Student: The target is the tRNA threonylcarbamoyladenosine biosynthesis protein TsaE: MIKINSEEETRALGLLIANDIEAGDVIALLGDLGTGKTALTGYIAEGLGVKENVSSPTFTIVKEYKSGRLPLYHYDVYRLSNGDELLDTGAEDYLSGEGVCIIEWADIVADVLPEESVIIKIEYGEKEDERIVTIEQ

The starting design is an 84-residue minibinder: QDVISEAYSLFFEIGGDYDSGEFLEALLEGEFDYDEFAEAIEDLNLTDEEIDELLEQANSIDDEELSAARIAFAYVLLRLRRRR

Folding the sequences together gives this model.
Amino acid sequence: MIKINSEEETRALGLLIANDIEAGDVIALLGDLGTGKTALTGYIAEGLGVKENVSSPTFTIVKEYKSGRLPLYHYDVYRLSNGDELLDTGAEDYLSGEGVCIIEWADIVADVLPEESVIIKIEYGEKEDERIVTIEQ
Amino acid sequence: QDVISEAYSLFFEIGGDYDSGEFLEALLEGEFDYDEFAEAIEDLNLTDEEIDELLEQANSIDDEELSAARIAFAYVLLRLRRRR
């Protein structure tokens, strides 16, 4: 696990993750509201060279960013019930494509994610500003 | 052996060269050779127990000037742990 103690450290982690991202990668972001999933997504996007500000696509479910070194497909599935609803949005083409998918609240749709998906979990730590990050594949 | 000391030496070289803001900019602009750093750590052939010890120590560092470097060190160690 990695302890995160500030926004600057979240940015460091995001830039490092972006350095490892390859075409076709799927990143499942897990964590409760306010743990920093969207912030980490924004820093990953920054590391990919995305020029736009990143915000969670709460109502549109997906937002596409093409200004970086890879197409980035940012999902927020909080309002979905299951993986079948995600597939109904046409997500299959993005999940199997040559860009990178970052999916917030991905546990909701875990049943349709590729087995090789990278799982990043962000939890509150013991201290107010502390977060605990685990990364699994 | 002293592979633990060598890992710390590689980590502290970042802190000698950069404050955290400088390091983040170097990462973003491709001026810091992350792959060379990661390879140097990997070449130490750390055991899983040594990686876990270094991760615990990295997570306890609270020096603001080492903040971003600490994350890079922890991330490389975690990546090595996952490969095994």
């Amino acid at each position: 696990m990695i302890k995160i103690n500030s926004e600057e450290e979240t940015r460091a982690l995001g830039l490092l993750i972006a350095n490892d991202i390859e075409a076709g990668d799927v990143i499942a972001l897990l964590g409760d509201l306010g743990t920093g999933k969207t912030a980490l997504t924004g820093y990953i996007a920054e590391g990919l060279g995305v020029k736009e500000n990143v915000s969670s696509p709460t109502f549109t479910i997906v937002k596409e960013y093409k200004s970086g070194r890879l197409p980035l497909y940012h999902y927020d599935v909080y309002r979905l019930s299951n993986g079948d609803e995600l597939l109904d949005t046409g997500a299959e083409d993005y999940l199997s494509g040559e860009g990178v998918c970052i999916i917030e609240w991905a546990d909701i749709v875990a049943d349709v994610l590729p087995e090789e998906s990278v799982i990043i979990k962000i939890e509150y730590g013991e201290k107010e500003d502390e977060r605990i990050v685990t990364i699994e594949q | 052996q002293d592979v633990i000391s060598e890992a710390y030496s590689l980590f502290f070289e970042i802190g000698g060269d950069y404050d955290s803001g400088e390091f983040l900019e170097a990462l973003l602009e491709g001026e810091f050779d992350y792959d060379e750093f990661a390879e140097a750590i990997e070449d130490l052939n750390l055991t899983d127990e040594e990686i876990d010890e270094l991760l615990e120590q990295a997570n306890s560092i609270d020096d603001e000037e080492l903040s971003a470097a600490r994350i890079a060190f922890a991330y490389v160690l975690l990546r090595l742990r996952r490969r095994r």

How does it sit on the target?

Tutor: Every verdict on binding comes from a predicted interface, so structures and outcomes alike are computed, not measured. The binder's fifth helix lays I71, A74, Y75 and L78 across a nonpolar patch that includes target I2, L13, L16 and I135. On that same helix, R70 and R79 form salt bridges with target E9 and D20, respectively. The binder's second and third helices add contacts around target L15 and L16, while N59, in the fourth, hydrogen-bonds to the backbone of target M1 and K3. This design is the baseline until a trial improves on it.

Student: Does L27Q/N59M/A74Y leave the binder's affinity intact?

Tutor: No, predicted affinity drops sharply. Methionine at 59 gives up the hydrogen bonds to the target backbone, and Q27, in the second helix, leaves target L16 for A12 and L15. Both Q27 and Y74 make new backbone bonds, apparently without compensating, though no single substitution can be blamed.

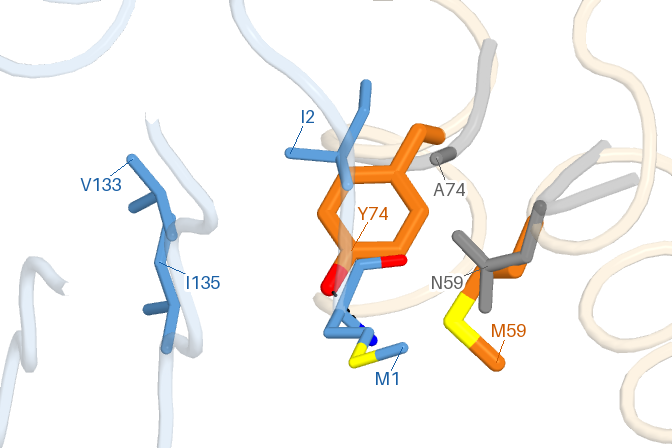
N59M and A74Y near target M1, I2, V133 and I135, with the old binder laid onto the new pose, old side chains gray, new ones orange and target residues blue. The close-ups each come from a single predicted structure, whose polar contacts are dashed; some don't hold up in repeat predictions, and the text doesn't count them.

Student: What's the likely effect of L27F/Y34A?

Tutor: A large loss in binding is predicted. Binder L27 and Y34, from the second and third helices, both rest against target L16, and neither replacement keeps a stable contact. Uncovering that leucine plausibly explains the loss.

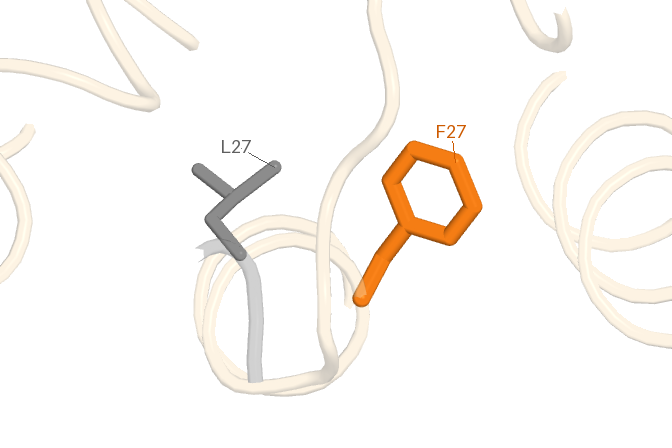
L27F, with the old binder laid onto the new pose and no target residue near enough to draw.

Student: Does R70N/R79N weaken binding?

Tutor: Yes, it is predicted to. The short, neutral asparagines lose the salt bridges to target E9 and D20, along with binder R70's hydrogen bond to the backbone of target K3. This suggests that reach and positive charge matter at one or both positions.

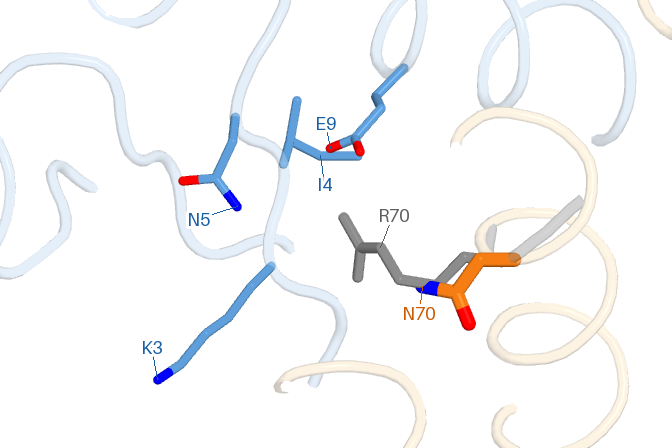
R70N beside target K3, I4, N5 and E9.

Student: Does E25I/A68F/R79L leave affinity intact?

Tutor: No, modelled affinity falls steeply. In the fifth helix, F68 gains packing against target A12, but L79 cannot form the salt bridge to target D20. Position 25, in the second helix, has no lasting contact before or after. The missing charge pair may contribute, as may the added bulk at 68.

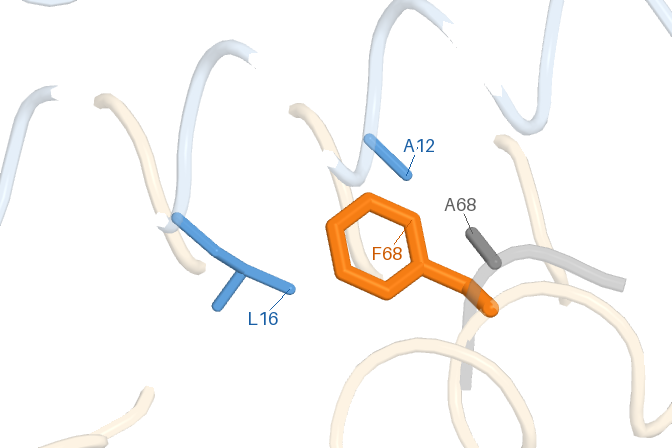
A68F beside target A12 and L16.

Student: What's the likely effect of L24I/Y75E/L78V?

Tutor: A loss in binding is expected. Binder Y75 spans target I2, L13, L16, I17 and I135 and hydrogen-bonds to target D20. Glutamate keeps only the leucine contacts and brings a negative charge near that aspartate. Since binder I24 and V78 retain their predecessors' partners, Y75E is the main suspect.

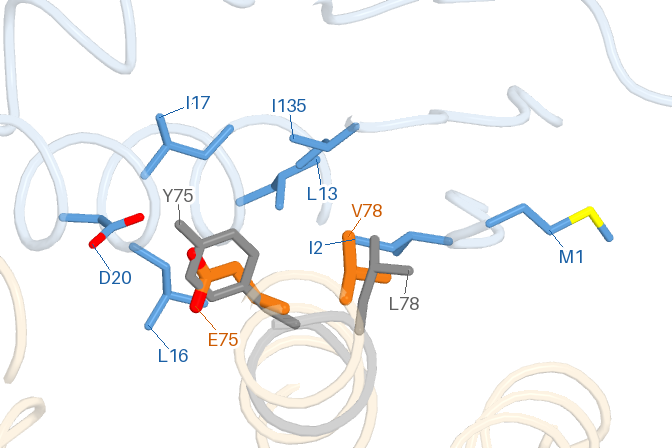
Y75E and L78V among target I2, L13, L16, I17, D20 and I135.

Student: Does L28K/L55I weaken binding?

Tutor: No, predicted binding looks about the same, and the baseline stays. In the second helix, K28 gains a salt bridge with target E46, but loses packing on target L15 and approaches the positive target R11. Those effects may cancel. Position 55, in the fourth helix, only grazes target M1 either way.

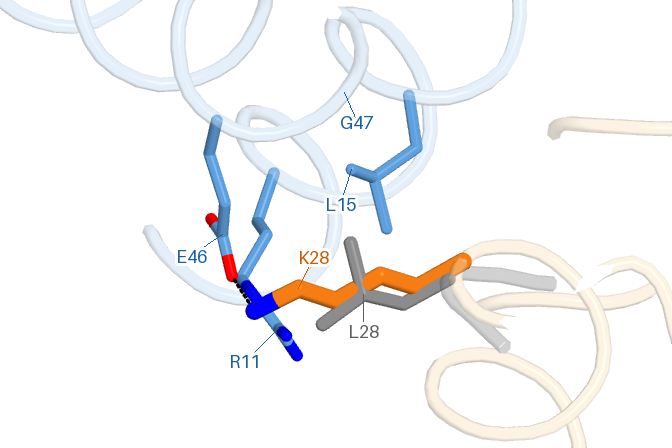
L28K beside target R11, L15 and E46.

Student: Does E25L/S67H/I71N leave affinity intact?

Tutor: No, computed affinity drops a long way. Binder I71 nestles among target I4, E9, A12 and L13. Asparagine trades that packing for contact with target I2 and a hydrogen bond to E9, probably a poor exchange in such a greasy spot. Nearby, binder H67 preserves serine's hydrogen bond to target E9, while L25 has no stable contact.

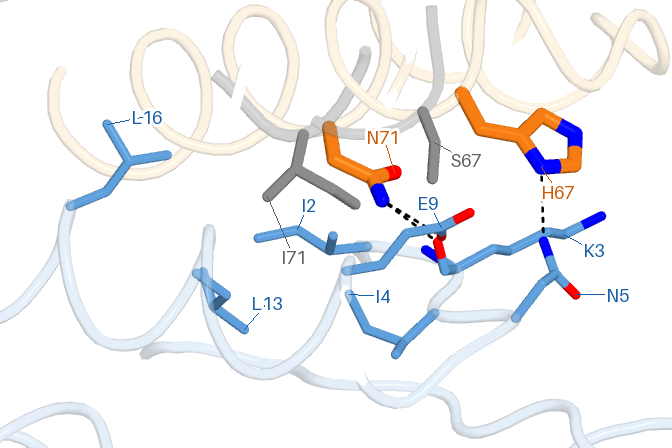
I71N and S67H near target I2, I4, N5, E9 and L13.

Student: What's the likely effect of G15A/L78I?

Tutor: Binding is predicted to weaken. Position 15, in the binder's first helix, stays off the interface. I78 still touches target I2 but exchanges target I135 for M1. That modest shift doesn't clearly explain the result.

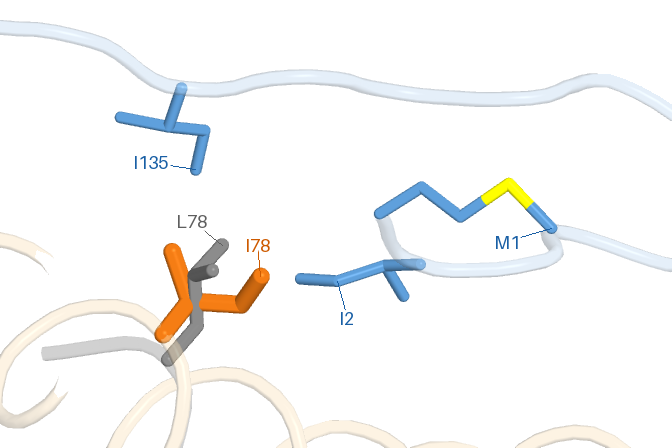
L78I beside target M1, I2 and I135.

Student: Does Y34N/N59M weaken binding?

Tutor: Yes, greatly, according to the prediction. Binder N34 replaces packing on target L16 with hydrogen bonds to that residue's backbone and to target D20. M59 again lacks the bonds to the backbone of target M1 and K3. An exposed backbone needs polar partners, which asparagine's amide supplies, but neither trial with N59M isolates it.

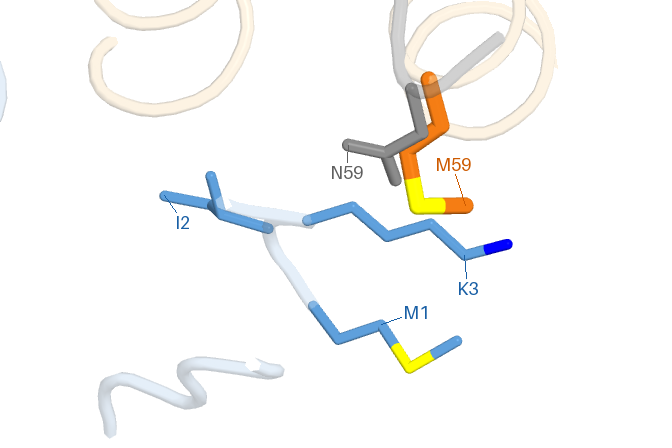
N59M beside target M1, I2 and K3.

Student: Does S67I/A68Y leave affinity intact?

Tutor: No, affinity is expected to fall sharply. Binder I67 touches target E9 but has no hydroxyl to bond with it. Y68 reaches target E8 and A12, while binder L24 and L28 lose contact with target E8 and E46, respectively. Both aromatic substitutions at 68 accompany large losses, so a ring there may crowd the interface.

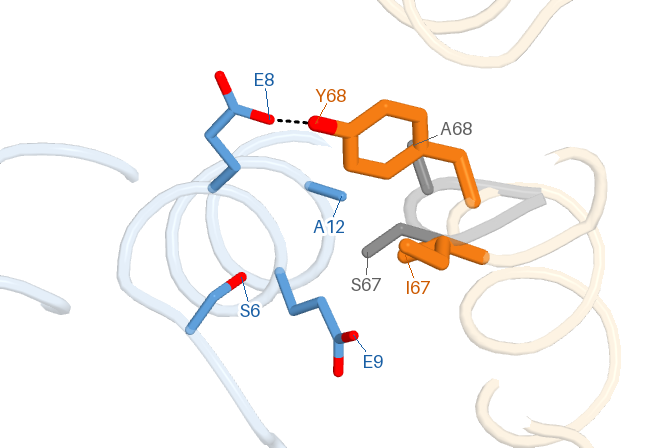
S67I and A68Y near target S6, E8, E9 and A12.

Student: What's the likely effect of I71E/L78Q?

Tutor: A large loss in modelled binding. The binder can't be placed reliably, so there are no new contacts to interpret. Both original side chains cover nonpolar target surface, and a glutamate at 71 would presumably be costly to bury next to target E9.

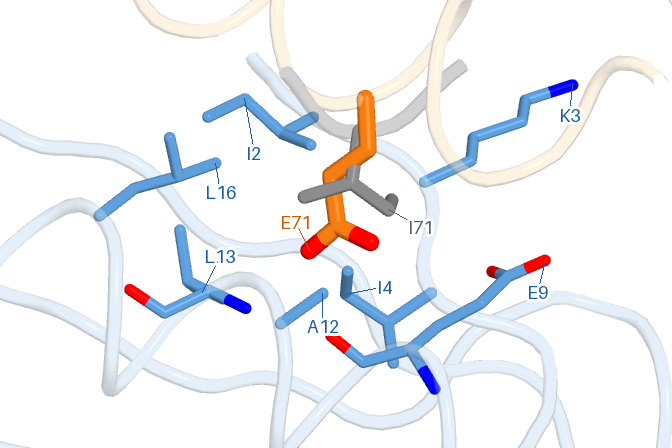
I71E in an uncertain placement near target I4, E9, A12 and L13.

Student: Does Y34V/R79K weaken binding?

Tutor: No, it strengthens predicted binding, and both substitutions enter the baseline. V34 still packs against target L16, and K79 keeps the salt bridge to target D20. Elsewhere, binder S20 and D35 gain hydrogen bonds to target E8 and N19, although D35 also nears the like-charged target D20. Smaller side chains doing the same jobs may let the binder settle better, but the credit can't be divided.

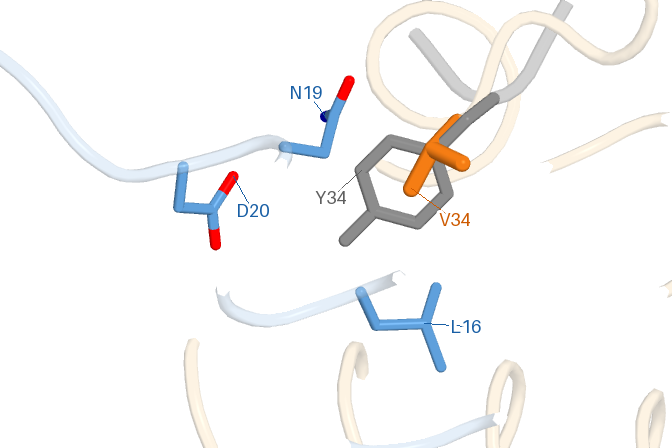
Y34V beside target L16, N19 and D20.

Student: Does L24G/E25F leave the new baseline's affinity intact?

Tutor: No, predicted affinity drops heavily. Binder L24 lies against target E8 and A12, and glycine has no side chain to fill that space. F25 only brushes target R11. Glycine may also loosen the second helix.

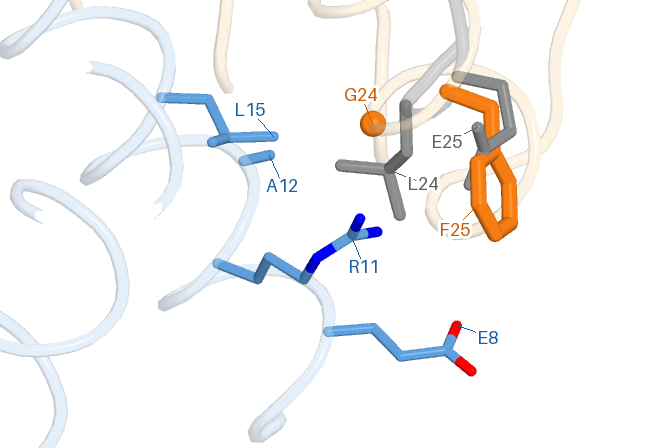
L24G and E25F near target E8, R11, A12 and L15.

Student: What's the likely effect of L27H/A74G/L78M?

Tutor: Binding is expected to be much weaker. H27 leaves target L15 and L16 for a hydrogen bond with target N19, and G74 almost loses target I2. M78 adds contacts with target M1 and T134, but that wider reach apparently can't repay the nonpolar packing lost elsewhere.

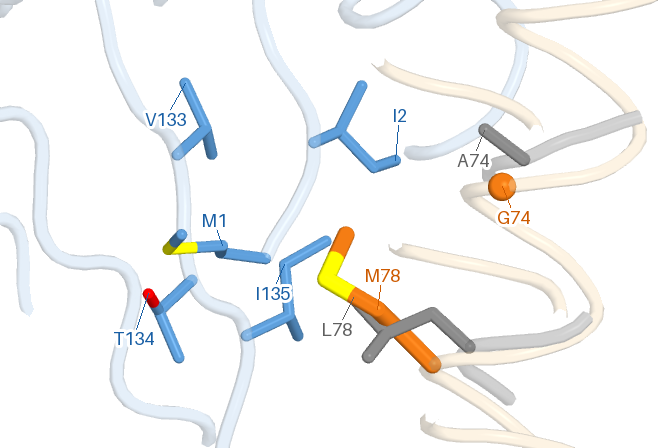
L78M and A74G near target M1, I2, T134 and I135.

Student: Does N59V/S67E weaken binding?

Tutor: Yes, the modelled loss is large. V59 touches target K3 but forfeits the backbone hydrogen bonds. In this baseline, binder S67 bonds to target E8 and E9. Glutamate instead bonds to target S6 and puts its negative charge beside both acids. Either change could hurt.

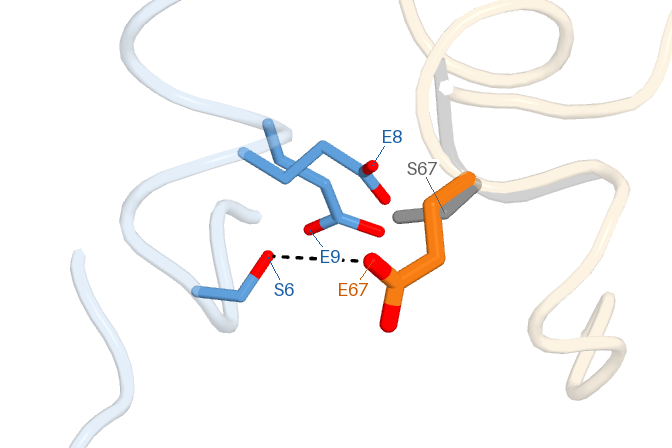
S67E beside target S6, E8 and E9.

Student: Does L27F/L78V leave affinity intact?

Tutor: No, computed affinity drops. Here F27 keeps target L15 and L16 and adds N19, but binder S20 and L24 lose target E8, and binder L28 loses target E46. The ring may be displacing the second helix. The shorter V78 also lets go of target I135, so the cause remains uncertain.

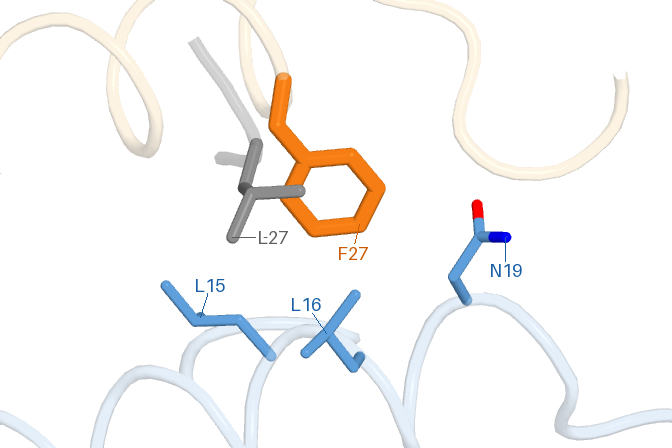
L27F beside target L15, L16 and N19.

Student: What's the likely effect of D2S/S60E/A74I?

Tutor: A gain in binding is predicted, and all three substitutions are carried forward. In the fourth helix, E60 forms a salt bridge with target K3, where serine had no stable contact. I74 offers target I2 a larger nonpolar surface than alanine, while binder S2 sits in a loop off the interface. Binder N59 and Y75 lose target I2, and L78 loses target I135. The new charge pair and fuller packing plausibly outweigh those losses, though neither is tested alone.

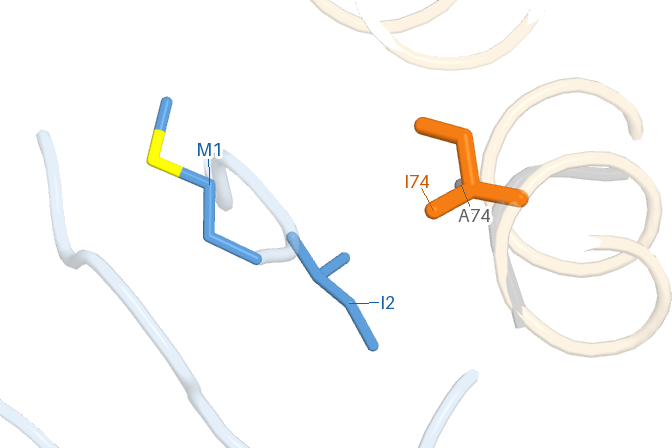
A74I beside target M1 and I2.

Student: Which design is best overall?

Tutor: The one carrying D2S/Y34V/S60E/A74I/R79K. Its predicted binding is far better than the starting design's, and its interface is modelled with confidence.

Its sequence is: QSVISEAYSLFFEIGGDYDSGEFLEALLEGEFDVDEFAEAIEDLNLTDEEIDELLEQANEIDDEELSAARIAFIYVLLKLRRRR

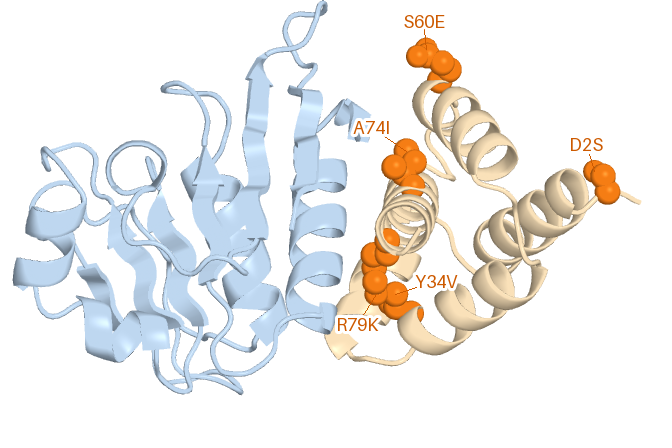
The whole final complex, with the target pale blue, the binder pale orange and side chains that differ from the start as orange spheres.

Student: So what does this target want from a binder?

Tutor: The predictions favor a nonpolar center with matched polar groups around it, though substitutions always come in groups, so each position's role is an inference.

In the center, they favor binder I71 against target I4, A12 and L13, and I74 and L78 against target I2. Binder Y75 suits its site because its ring covers nonpolar surface while its hydroxyl can reach target D20. Medium-sized aliphatic side chains at binder 24, 27 and 34 cover target A12, L15 and L16. Position 28 appears more tolerant, accepting lysine.

Around the rim, they favor an amide at binder 59 for the target backbone and a small hydroxyl side chain at 67 for target E9. Long, positive side chains at 70 and 79 meet target E9 and D20, and an acid at 60 meets target K3.

They disfavor polar replacements in the center, acids facing target acids at 67 or 75, glycine at 24 or 74, and aromatic rings at 27 or 68. New contacts alone are a poor guide, since several designs gain hydrogen bonds while giving up packing and are predicted to bind much more weakly.